# Mutating an antibody Fv against the phosphocarrier protein HPr

The target was the bacterial phosphocarrier protein HPr: MKLEKSITIINKLGLHARAASKLVGTASRFESKIILNRSGQEADAKSIMSVLMLAASQGTELQITIKGADAEEAWDHVATLINNRFDEDE

The starting Fv, numbered sequentially along each chain: VH: QVQLVQSGAEVKKPGASVKVSCKASGYTFTDHPMNWVRQAPGQGLEWMGDIYPEDGDTQYDKKFQGRVTMTRDTSISTAYMELSRLRSDDTAVYYCARNATVRSPLGTFDVWGQGTTVTVSS VL: DIQMTQSPSFLSASVGDRVTITCRASQGISYFLAWYQQKPEKAPKRLIYAARSRPSGVPSRFSGSGSGTEFTLTISSLQPEDFATYYCQQYASLPTTFGQGTKLEIK

Computed backbone of the complex, before any changes:
């Protein structure tokens, strides 16, 4: 199964170290390949360095490609985390 | 393909130790945590612990804490489980099992070794 | 620790039957549930992960469903090679734990 989704970073600090660590931890629970894309720059969602290099700030739109049998479950968790502002107050 | 091959059957007396090996092939050994699961005769599956081969970090179920040691040799892609102070209720088949997820401490086991029977009797 | 309780513990069925095995978790585990098949004197084989994801090479007659605390494995048309013991595993938190097993035998 392959999913292609779009989602916006909405937490104030964006994909800083704590948020990136949470994203990597969530993505790593799934067997699907999860690739983030910011304006042509790709990142493996399971690599902390790859995610940090995106430098995605608040308001950044990401394209997310998820490929594998658990792609829907992976999307559910990743989207929930992002839409909950990585459990940050703002 | 991906394969886990374990050392042969062992017969031990109470109080002894046993060390079971698990040789991996067909994948990058250091990418996947290796788990140890045992099964007593006629019983279910019991997780004992895991090791992340990249750094050698281990996690043990509290039931085995203090008696189990999990190690690896990355040069020969081999994981080891040693259980000390053996008792008759340690008689079981011992499996190594690869965590299907890369670099995650929690996952499912997509590849299993053939099992190693350890018999503890006086 | 999270306890996993399977039902039934023993099931007798005929080739061609639809069978359902249930697994309940003592607390919420989201989708982090796997199913394994084990034949006598063999290692377990993974059938389902993430509650409903079927690995390549597993026959389509095996399906999983559920989330949270209650999960099912369904075999839509039982084949002779499906007579085995089935285990669920939660992998939401450490220690990872297994259900006690369901032995499926020919009627």
């Amino acid at each position: 199964m392959k999913l292609e989704k779009s989602i916006t970073i909405i937490n104030k600090l964006g994909l800083h170290a704590r948020a990136a660590s949470k994203l990597v931890g969530t993505a790593s629970r799934f067997e699907s390949k999860i690739i983030l894309n910011r304006s042509g720059q790709e990142a493996d969602a399971k690599s902390i360095m790859s995610v940090l290099m995106l430098a995605a700030s608040q308001g950044t739109e990401l394209q997310i490609t998820i490929k594998g049998a658990d792609a829907e479950e992976a999307w559910d968790h990743v989207a929930t985390l992002i839409n909950n502002r990585f459990d940050e107050d703002e | 393909q991906v394969q886990l091959v374990q050392s042969g059957a062992e017969v031990k007396k109470p109080g002894a130790s046993v060390k079971v090996s698990c040789k991996a092939s067909g994948y990058t050994f250091t990418d996947h945590p290796m788990n140890w699961v045992r099964q007593a005769p006629g019983q279910g599956l019991e997780w004992m612990g895991d090791i992340y081969p990249e750094d050698g970090d281990t996690q043990y179920d509290k039931k085995f804490q203090g008696r189990v040691t999990m190690t690896r040799d990355t040069s020969i892609s081999t994981a080891y489980m040693e259980l000390s102070r053996l008792r008759s209720d340690d008689t079981a088949v011992y499996y190594c099992a690869r965590n299907a997820t890369v670099r995650s401490p929690l996952g499912t086991f997509d590849v299993w070794g053939q099992g190693t029977t350890v018999t503890v009797s006086s | 620790d999270i306890q996993m309780t399977q039902s039934p513990s023993f099931l007798s069925a005929s080739v061609g039957d639809r069978v359902t095995i249930t697994c309940r978790a003592s607390q919420g585990i989201s989708y982090f549930l796997a199913w394994y098949q084990q034949k006598p004197e063999k290692a377990p084989k993974r059938l389902i992960y993430a509650a409903r994801s079927r690995p390549s090479g597993v026959p389509s007659r095996f399906s999983g469903s559920g989330s949270g605390t209650e999960f099912t494995l369904t075999i839509s048309s039982l084949q002779p090679e499906d007579f085995a013991t089935y285990y669920c595993q939660q992998y939401a938190s450490l220690p990872t734990t297994f259900g006690q097993g369901t032995k499926l035998e020919i009627k």

Every structure and every effect on binding described here came from computational prediction, and none was measured.

## Step 1: light Arg52Leu

Light Arg52, in CDR-L2, was replaced with leucine. The arginine had formed salt bridges with HPr Glu72 and Glu73 and also rested against Glu73.

Computed binding went down sharply, and the starting design was kept. The variant could not be placed on HPr with confidence. Leucine cannot pair with a carboxylate, so the likely cost was the loss of a positive charge facing an acidic patch.

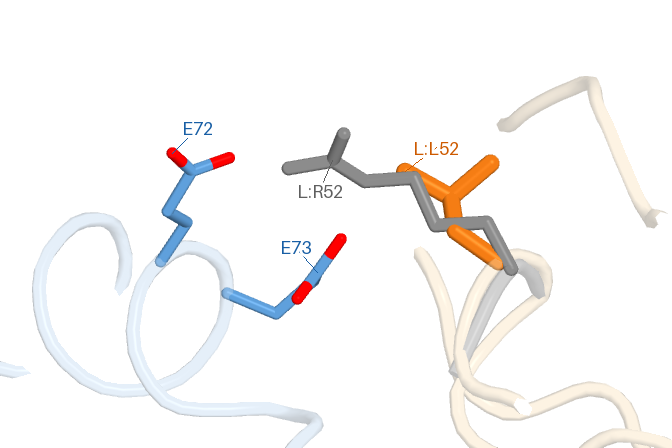
Light Arg52Leu laid onto the earlier design's pose, with the old side chain in gray, the new one in orange, and HPr Glu72 and Glu73 in blue. Only one of the repeated predictions is pictured each time, with dashes for its possible hydrogen bonds; the text counts only contacts that most of the models share.

## Step 2: light Phe32Glu

In CDR-L1, light Phe32 was changed to glutamate. Its ring had lain against HPr Arg29, Phe30 and His77.

The mutation was computed to be strongly unfavorable and was dropped. No reliable model of the complex emerged. An aromatic ring offers a broad surface to other rings and to the long side chain of arginine, and a flexible, charged glutamate probably could not replace that packing.

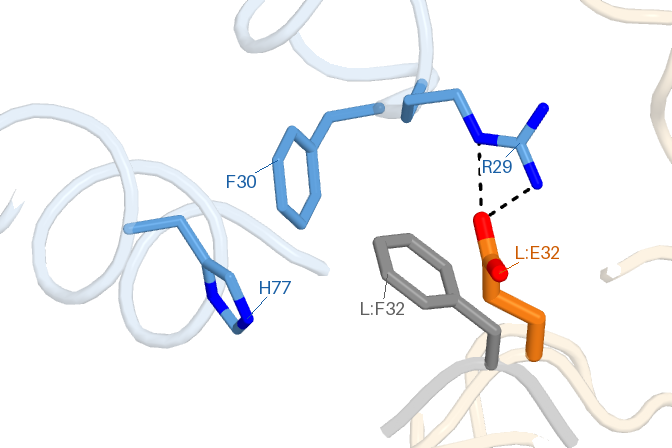
Light Phe32Glu beside HPr Arg29, Phe30 and His77.

## Step 3: light Arg52Tyr

This step put tyrosine in place of light Arg52, the salt-bridge partner of HPr Glu72 and Glu73.

The change was expected to hurt badly, so the starting design remained the best design so far. Here too the binding pose was uncertain. Tyrosine is large and can donate a hydrogen bond, yet it fared much like leucine, which suggested that the position depended on arginine's charge.

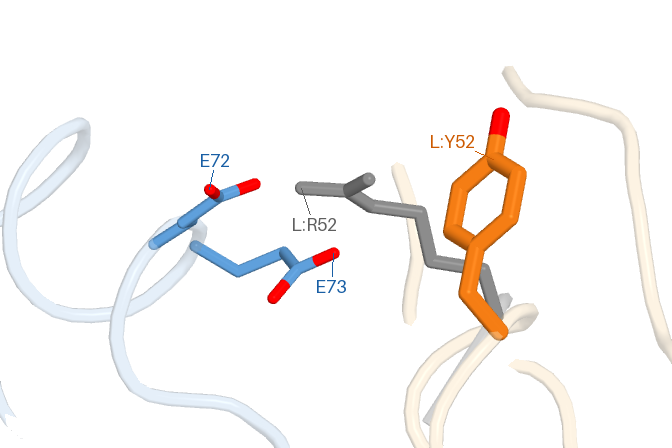
Light Arg52Tyr with HPr Glu72 and Glu73.

## Step 4: light Tyr31Ile

Light Tyr31, a CDR-L1 residue lying against the helical HPr residues Glu73 and His77, became isoleucine.

Computed binding went up, and the mutation was carried forward. Isoleucine packed against the same residues, so the contacts alone did not explain the gain. A compact, branched side chain may have fitted the helix surface more comfortably than the long phenol did.

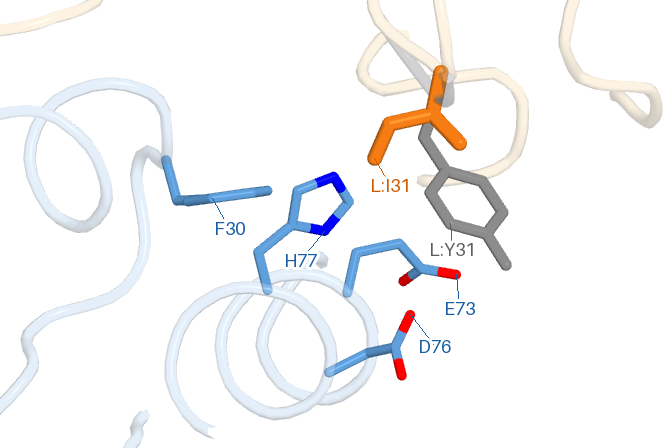
Light Tyr31Ile among HPr Phe30, Glu73, Asp76 and His77.

## Step 5: light Phe32Glu

With light Ile31 now next door, light Phe32 was again mutated to glutamate. In this background the ring touched HPr Arg29 and Phe30.

The result was a steep fall in computed binding, and phenylalanine stayed. There was no trustworthy pose from which to read contacts. Changing the neighbor had apparently done nothing to make the ring's packing dispensable.

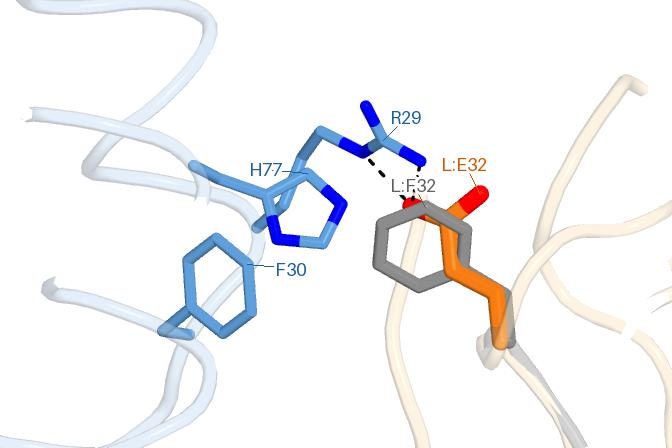
Light Phe32Glu shown with HPr Arg29, Phe30 and His77.

## Step 6: light Ala92Glu

Light Ala92 in CDR-L3, which only grazed HPr Arg29, was exchanged for glutamate.

This was computed to be favorable, and it joined light Ile31 in the best design so far. The glutamate formed a salt bridge with HPr Arg29, and heavy Ser104 came into contact with HPr Ser28. The likeliest source of the gain was the new charge pair, made at a position where alanine had little to give up.

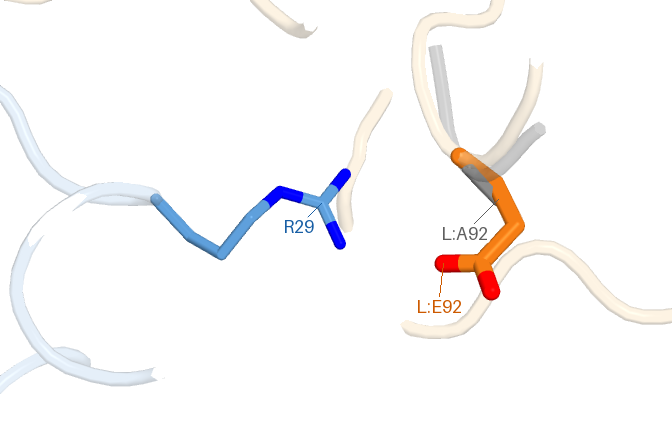
Light Ala92Glu next to HPr Arg29.

## Step 7: heavy Thr101Ala

Heavy Thr101 in CDR-H3 was trimmed to alanine. It had made only glancing contact with HPr Ser28, Arg29, Phe30 and Glu31.

Computed binding was essentially unchanged, and threonine was retained. Alanine brushed only HPr Ser28. The threonine's faint contacts seemed to contribute little in this design, despite its closeness to the target.

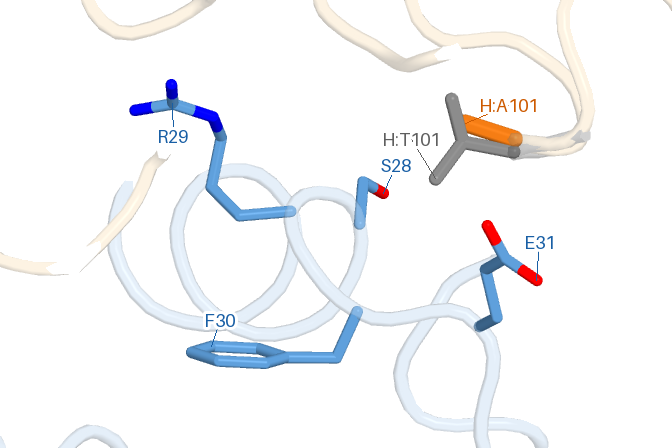
Heavy Thr101Ala alongside HPr Ser28, Arg29, Phe30 and Glu31.

## Step 8: heavy Ala100Pro

Proline replaced heavy Ala100, a CDR-H3 residue that sat against Glu31 in an HPr loop.

The swap was computed to be about neutral and was not adopted. Proline kept the contact with HPr Glu31. Both side chains are compact and nonpolar, which may be why they served equally well, and proline's more restricted backbone brought no evident benefit.

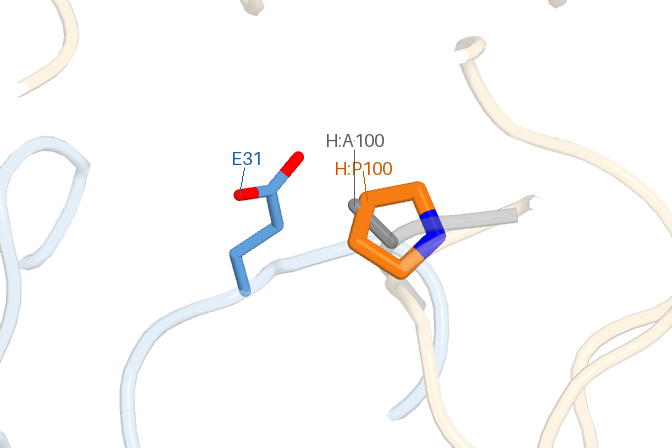
Heavy Ala100Pro beside HPr Glu31.

## Step 9: heavy Ala100Arg

The same heavy Ala100, with its methyl group near HPr Glu31, was next changed to arginine.

Computed binding went down, so alanine stayed. The drop came even though arginine kept the packing and added a salt bridge to HPr Glu31. That glutamate already had a partner in the framework residue light Arg46, so another bulky cation may have cost more in crowding and lost hydration than it returned.

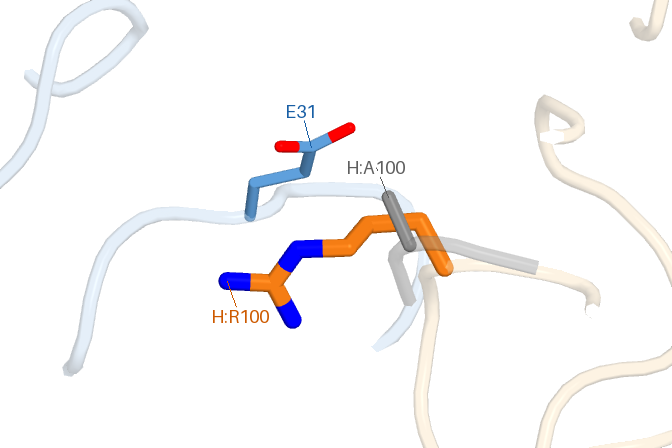
Heavy Ala100Arg with HPr Glu31.

## Step 10: heavy Ala100Asn

Asparagine then took the place of heavy Ala100 at its contact with HPr Glu31.

The mutation was computed to be unfavorable and was set aside. Asparagine packed against HPr Glu31 and hydrogen bonded to it, and light Tyr49 gained a hydrogen bond to the same glutamate. However, heavy Asp110 now lay close to that like charge, and light Glu92 lost its salt bridge to HPr Arg29. Taken with proline and arginine, this suggested that larger polar groups here disturbed the surrounding fit more than their new bonds were worth.

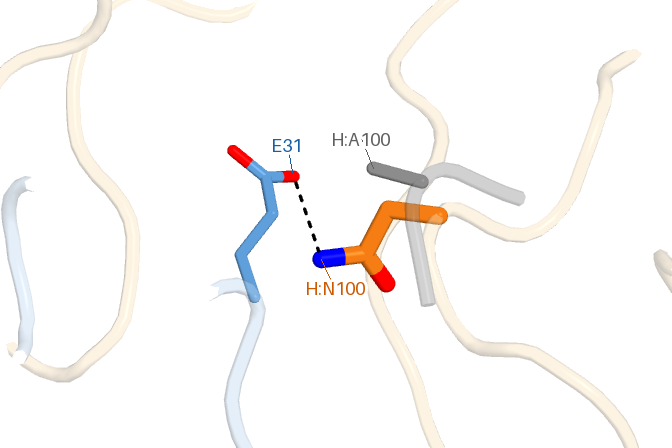
Heavy Ala100Asn next to HPr Glu31.

## Step 11: light Tyr91Phe

Light Tyr91 in CDR-L3 became phenylalanine, which lacks only the hydroxyl. The tyrosine had hydrogen bonded to HPr Arg29 through its backbone.

Removing the hydroxyl was expected to hurt, and tyrosine was kept. The backbone hydrogen bond survived, leaving no obvious explanation among the contacts. The hydroxyl may have helped to organize the antibody's own loops.

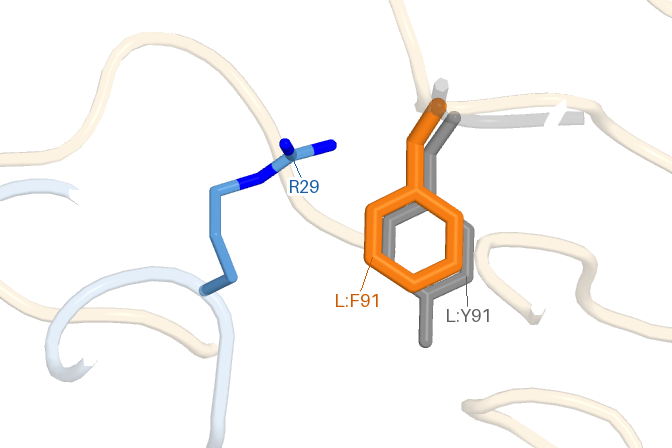
Light Tyr91Phe beside HPr Arg29.

## Step 12: light Tyr49Thr

Light Tyr49, a framework residue just before CDR-L2, was mutated to threonine. Its ring had leaned on HPr Glu31 and Asp70.

Computed binding rose, and the best design so far now carried light Thr49 along with Ile31 and Glu92. Threonine packed against HPr Ala69 instead, and the nearby contacts rearranged. Heavy Thr101 settled against HPr Glu31, light Ala50 met HPr Glu73, and light Arg52 traded its salt bridge with HPr Glu72 for one with Asp76. Meanwhile, heavy Ser104 no longer packed against HPr Ser28, nor light Ser53 against HPr Ala69.

Removing the large ring plausibly let CDR-L2 seat better against the acidic helix, although no single new contact could be credited.

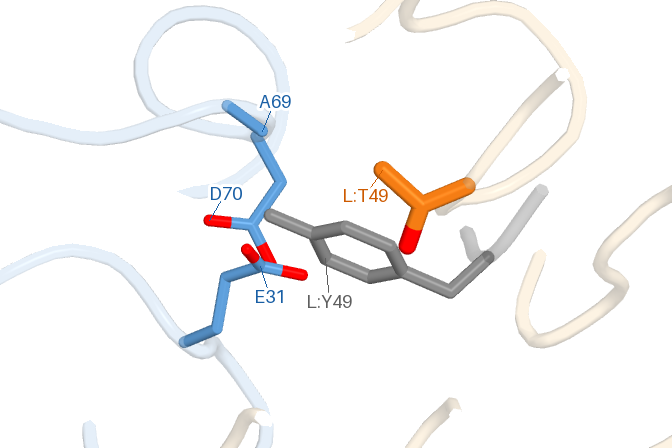
Light Tyr49Thr among HPr Glu31, Ala69 and Asp70.

## Step 13: light Glu92Asp

Light Glu92, which was paired with HPr Arg29, was shortened to aspartate.

Computed binding held about level, and glutamate remained. Aspartate made the same salt bridge, so the negative charge appeared to matter more than the exact reach of the side chain.

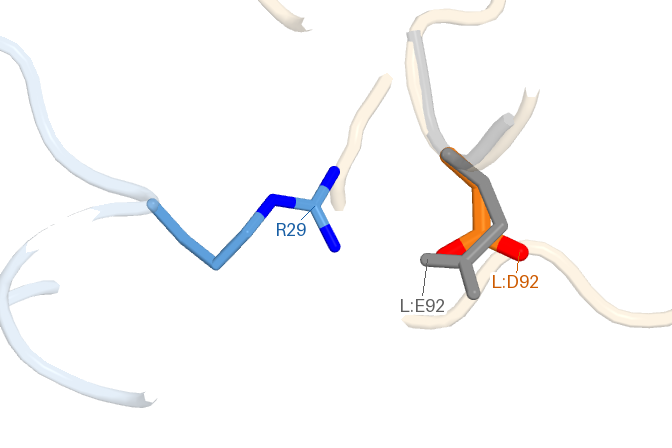
Light Glu92Asp with HPr Arg29.

## Step 14: light Phe32Glu

Glutamate was substituted for light Phe32 in the design that also held light Thr49 and Glu92. The ring had still been resting on HPr Arg29 and Phe30.

Once more the mutation was computed to be highly unfavorable, and it was discarded. This time contacts could be read, and the new glutamate formed a salt bridge with HPr Arg29. But that arginine lost both its packing against heavy Leu106 and its hydrogen bond to the light Tyr91 backbone, while light Ser53 lost a hydrogen bond to HPr Glu73. The ring probably helped hold the arginine in place for its other partners, a job that charge alone could not do.

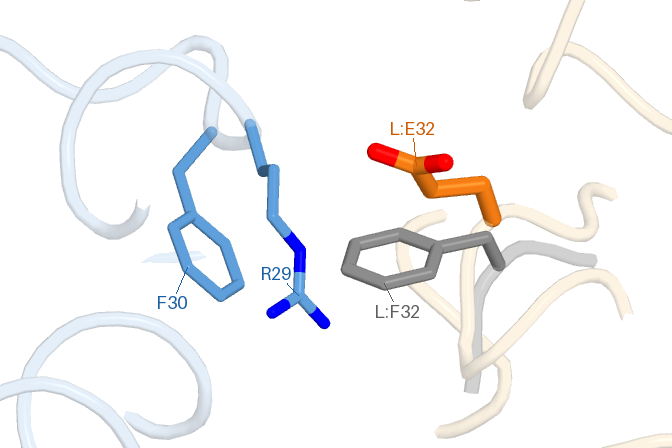
Light Phe32Glu alongside HPr Arg29 and Phe30.

## Step 15: light Ala50Arg

Light Ala50 in CDR-L2, which lay against HPr Glu73, was replaced with arginine.

Computed binding dropped a long way, leaving the best design so far as it was. The variant had no dependable pose. Although the nearby HPr surface is acidic, alanine was already in direct contact with it, and there was probably no room for so long a side chain.

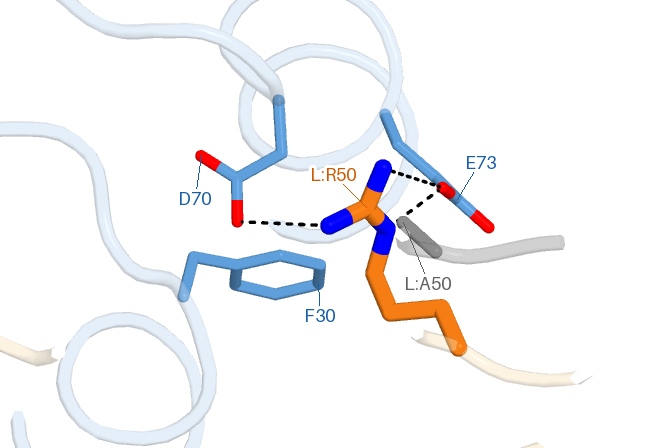
Light Ala50Arg with HPr Phe30, Asp70 and Glu73.

## Step 16: heavy Val102Pro

Heavy Val102 in CDR-H3, which only skimmed HPr Lys46, was changed to proline.

The computed effect on binding was negligible, and valine was kept. Proline lightly touched HPr Glu31 and Lys46, and light Arg52 gained packing against HPr Glu73. Lost were the salt bridge from heavy Arg103 to HPr Asp44, the contact of heavy Leu106 with HPr Arg29, and the hydrogen bond from light Ser53 to HPr Glu73. Either the changes offset each other or those contacts carried little weight, which would also point to the missing ring as the main cost in step 14.

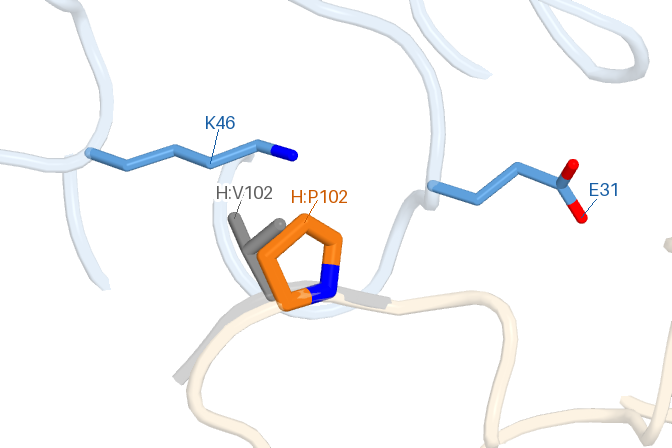
Heavy Val102Pro beside HPr Glu31 and Lys46.

## The final design

The best design overall carried light Tyr31Ile/Tyr49Thr/Ala92Glu with an unchanged heavy chain. Its computed binding was far above that of the start, and its interface was predicted with confidence.

Its sequence: VH: QVQLVQSGAEVKKPGASVKVSCKASGYTFTDHPMNWVRQAPGQGLEWMGDIYPEDGDTQYDKKFQGRVTMTRDTSISTAYMELSRLRSDDTAVYYCARNATVRSPLGTFDVWGQGTTVTVSS VL: DIQMTQSPSFLSASVGDRVTITCRASQGISIFLAWYQQKPEKAPKRLITAARSRPSGVPSRFSGSGSGTEFTLTISSLQPEDFATYYCQQYESLPTTFGQGTKLEIK

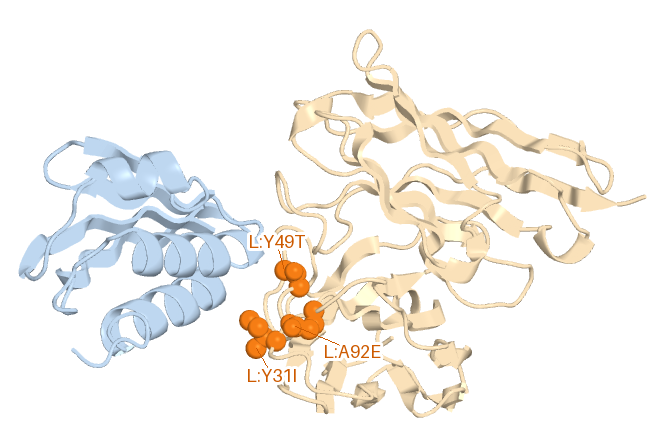
The whole final complex, with HPr in pale blue, the Fv in pale orange, and the side chains of light Tyr31Ile/Tyr49Thr/Ala92Glu as orange spheres.

## What the predictions favored against HPr

Around HPr Arg29, the predictions favored an aromatic ring at light 32 together with an acid, either glutamate or aspartate, at light 92. Heavy Leu106 and the backbone of light 91 completed the site, with tyrosine preferred over phenylalanine at light 91.

Along the HPr helix bearing Glu73, Asp76 and His77, they favored a positively charged arginine at light 52 and compact side chains nearby: light Ile31, Thr49 and Ala50. At HPr Glu31, light Arg46 supplied the countercharge, and heavy 100 did best when small and nonpolar. Heavy 101 and 102 each tolerated the one substitution tried.

The changes to avoid were removing the charge at light 52, trading the light 32 ring for an acid, and putting larger polar side chains at light 50 or heavy 100. A new salt bridge was predicted to help where the old residue had hardly reached HPr, whereas adding a charge where a side chain was already packed against the target lowered computed binding each time.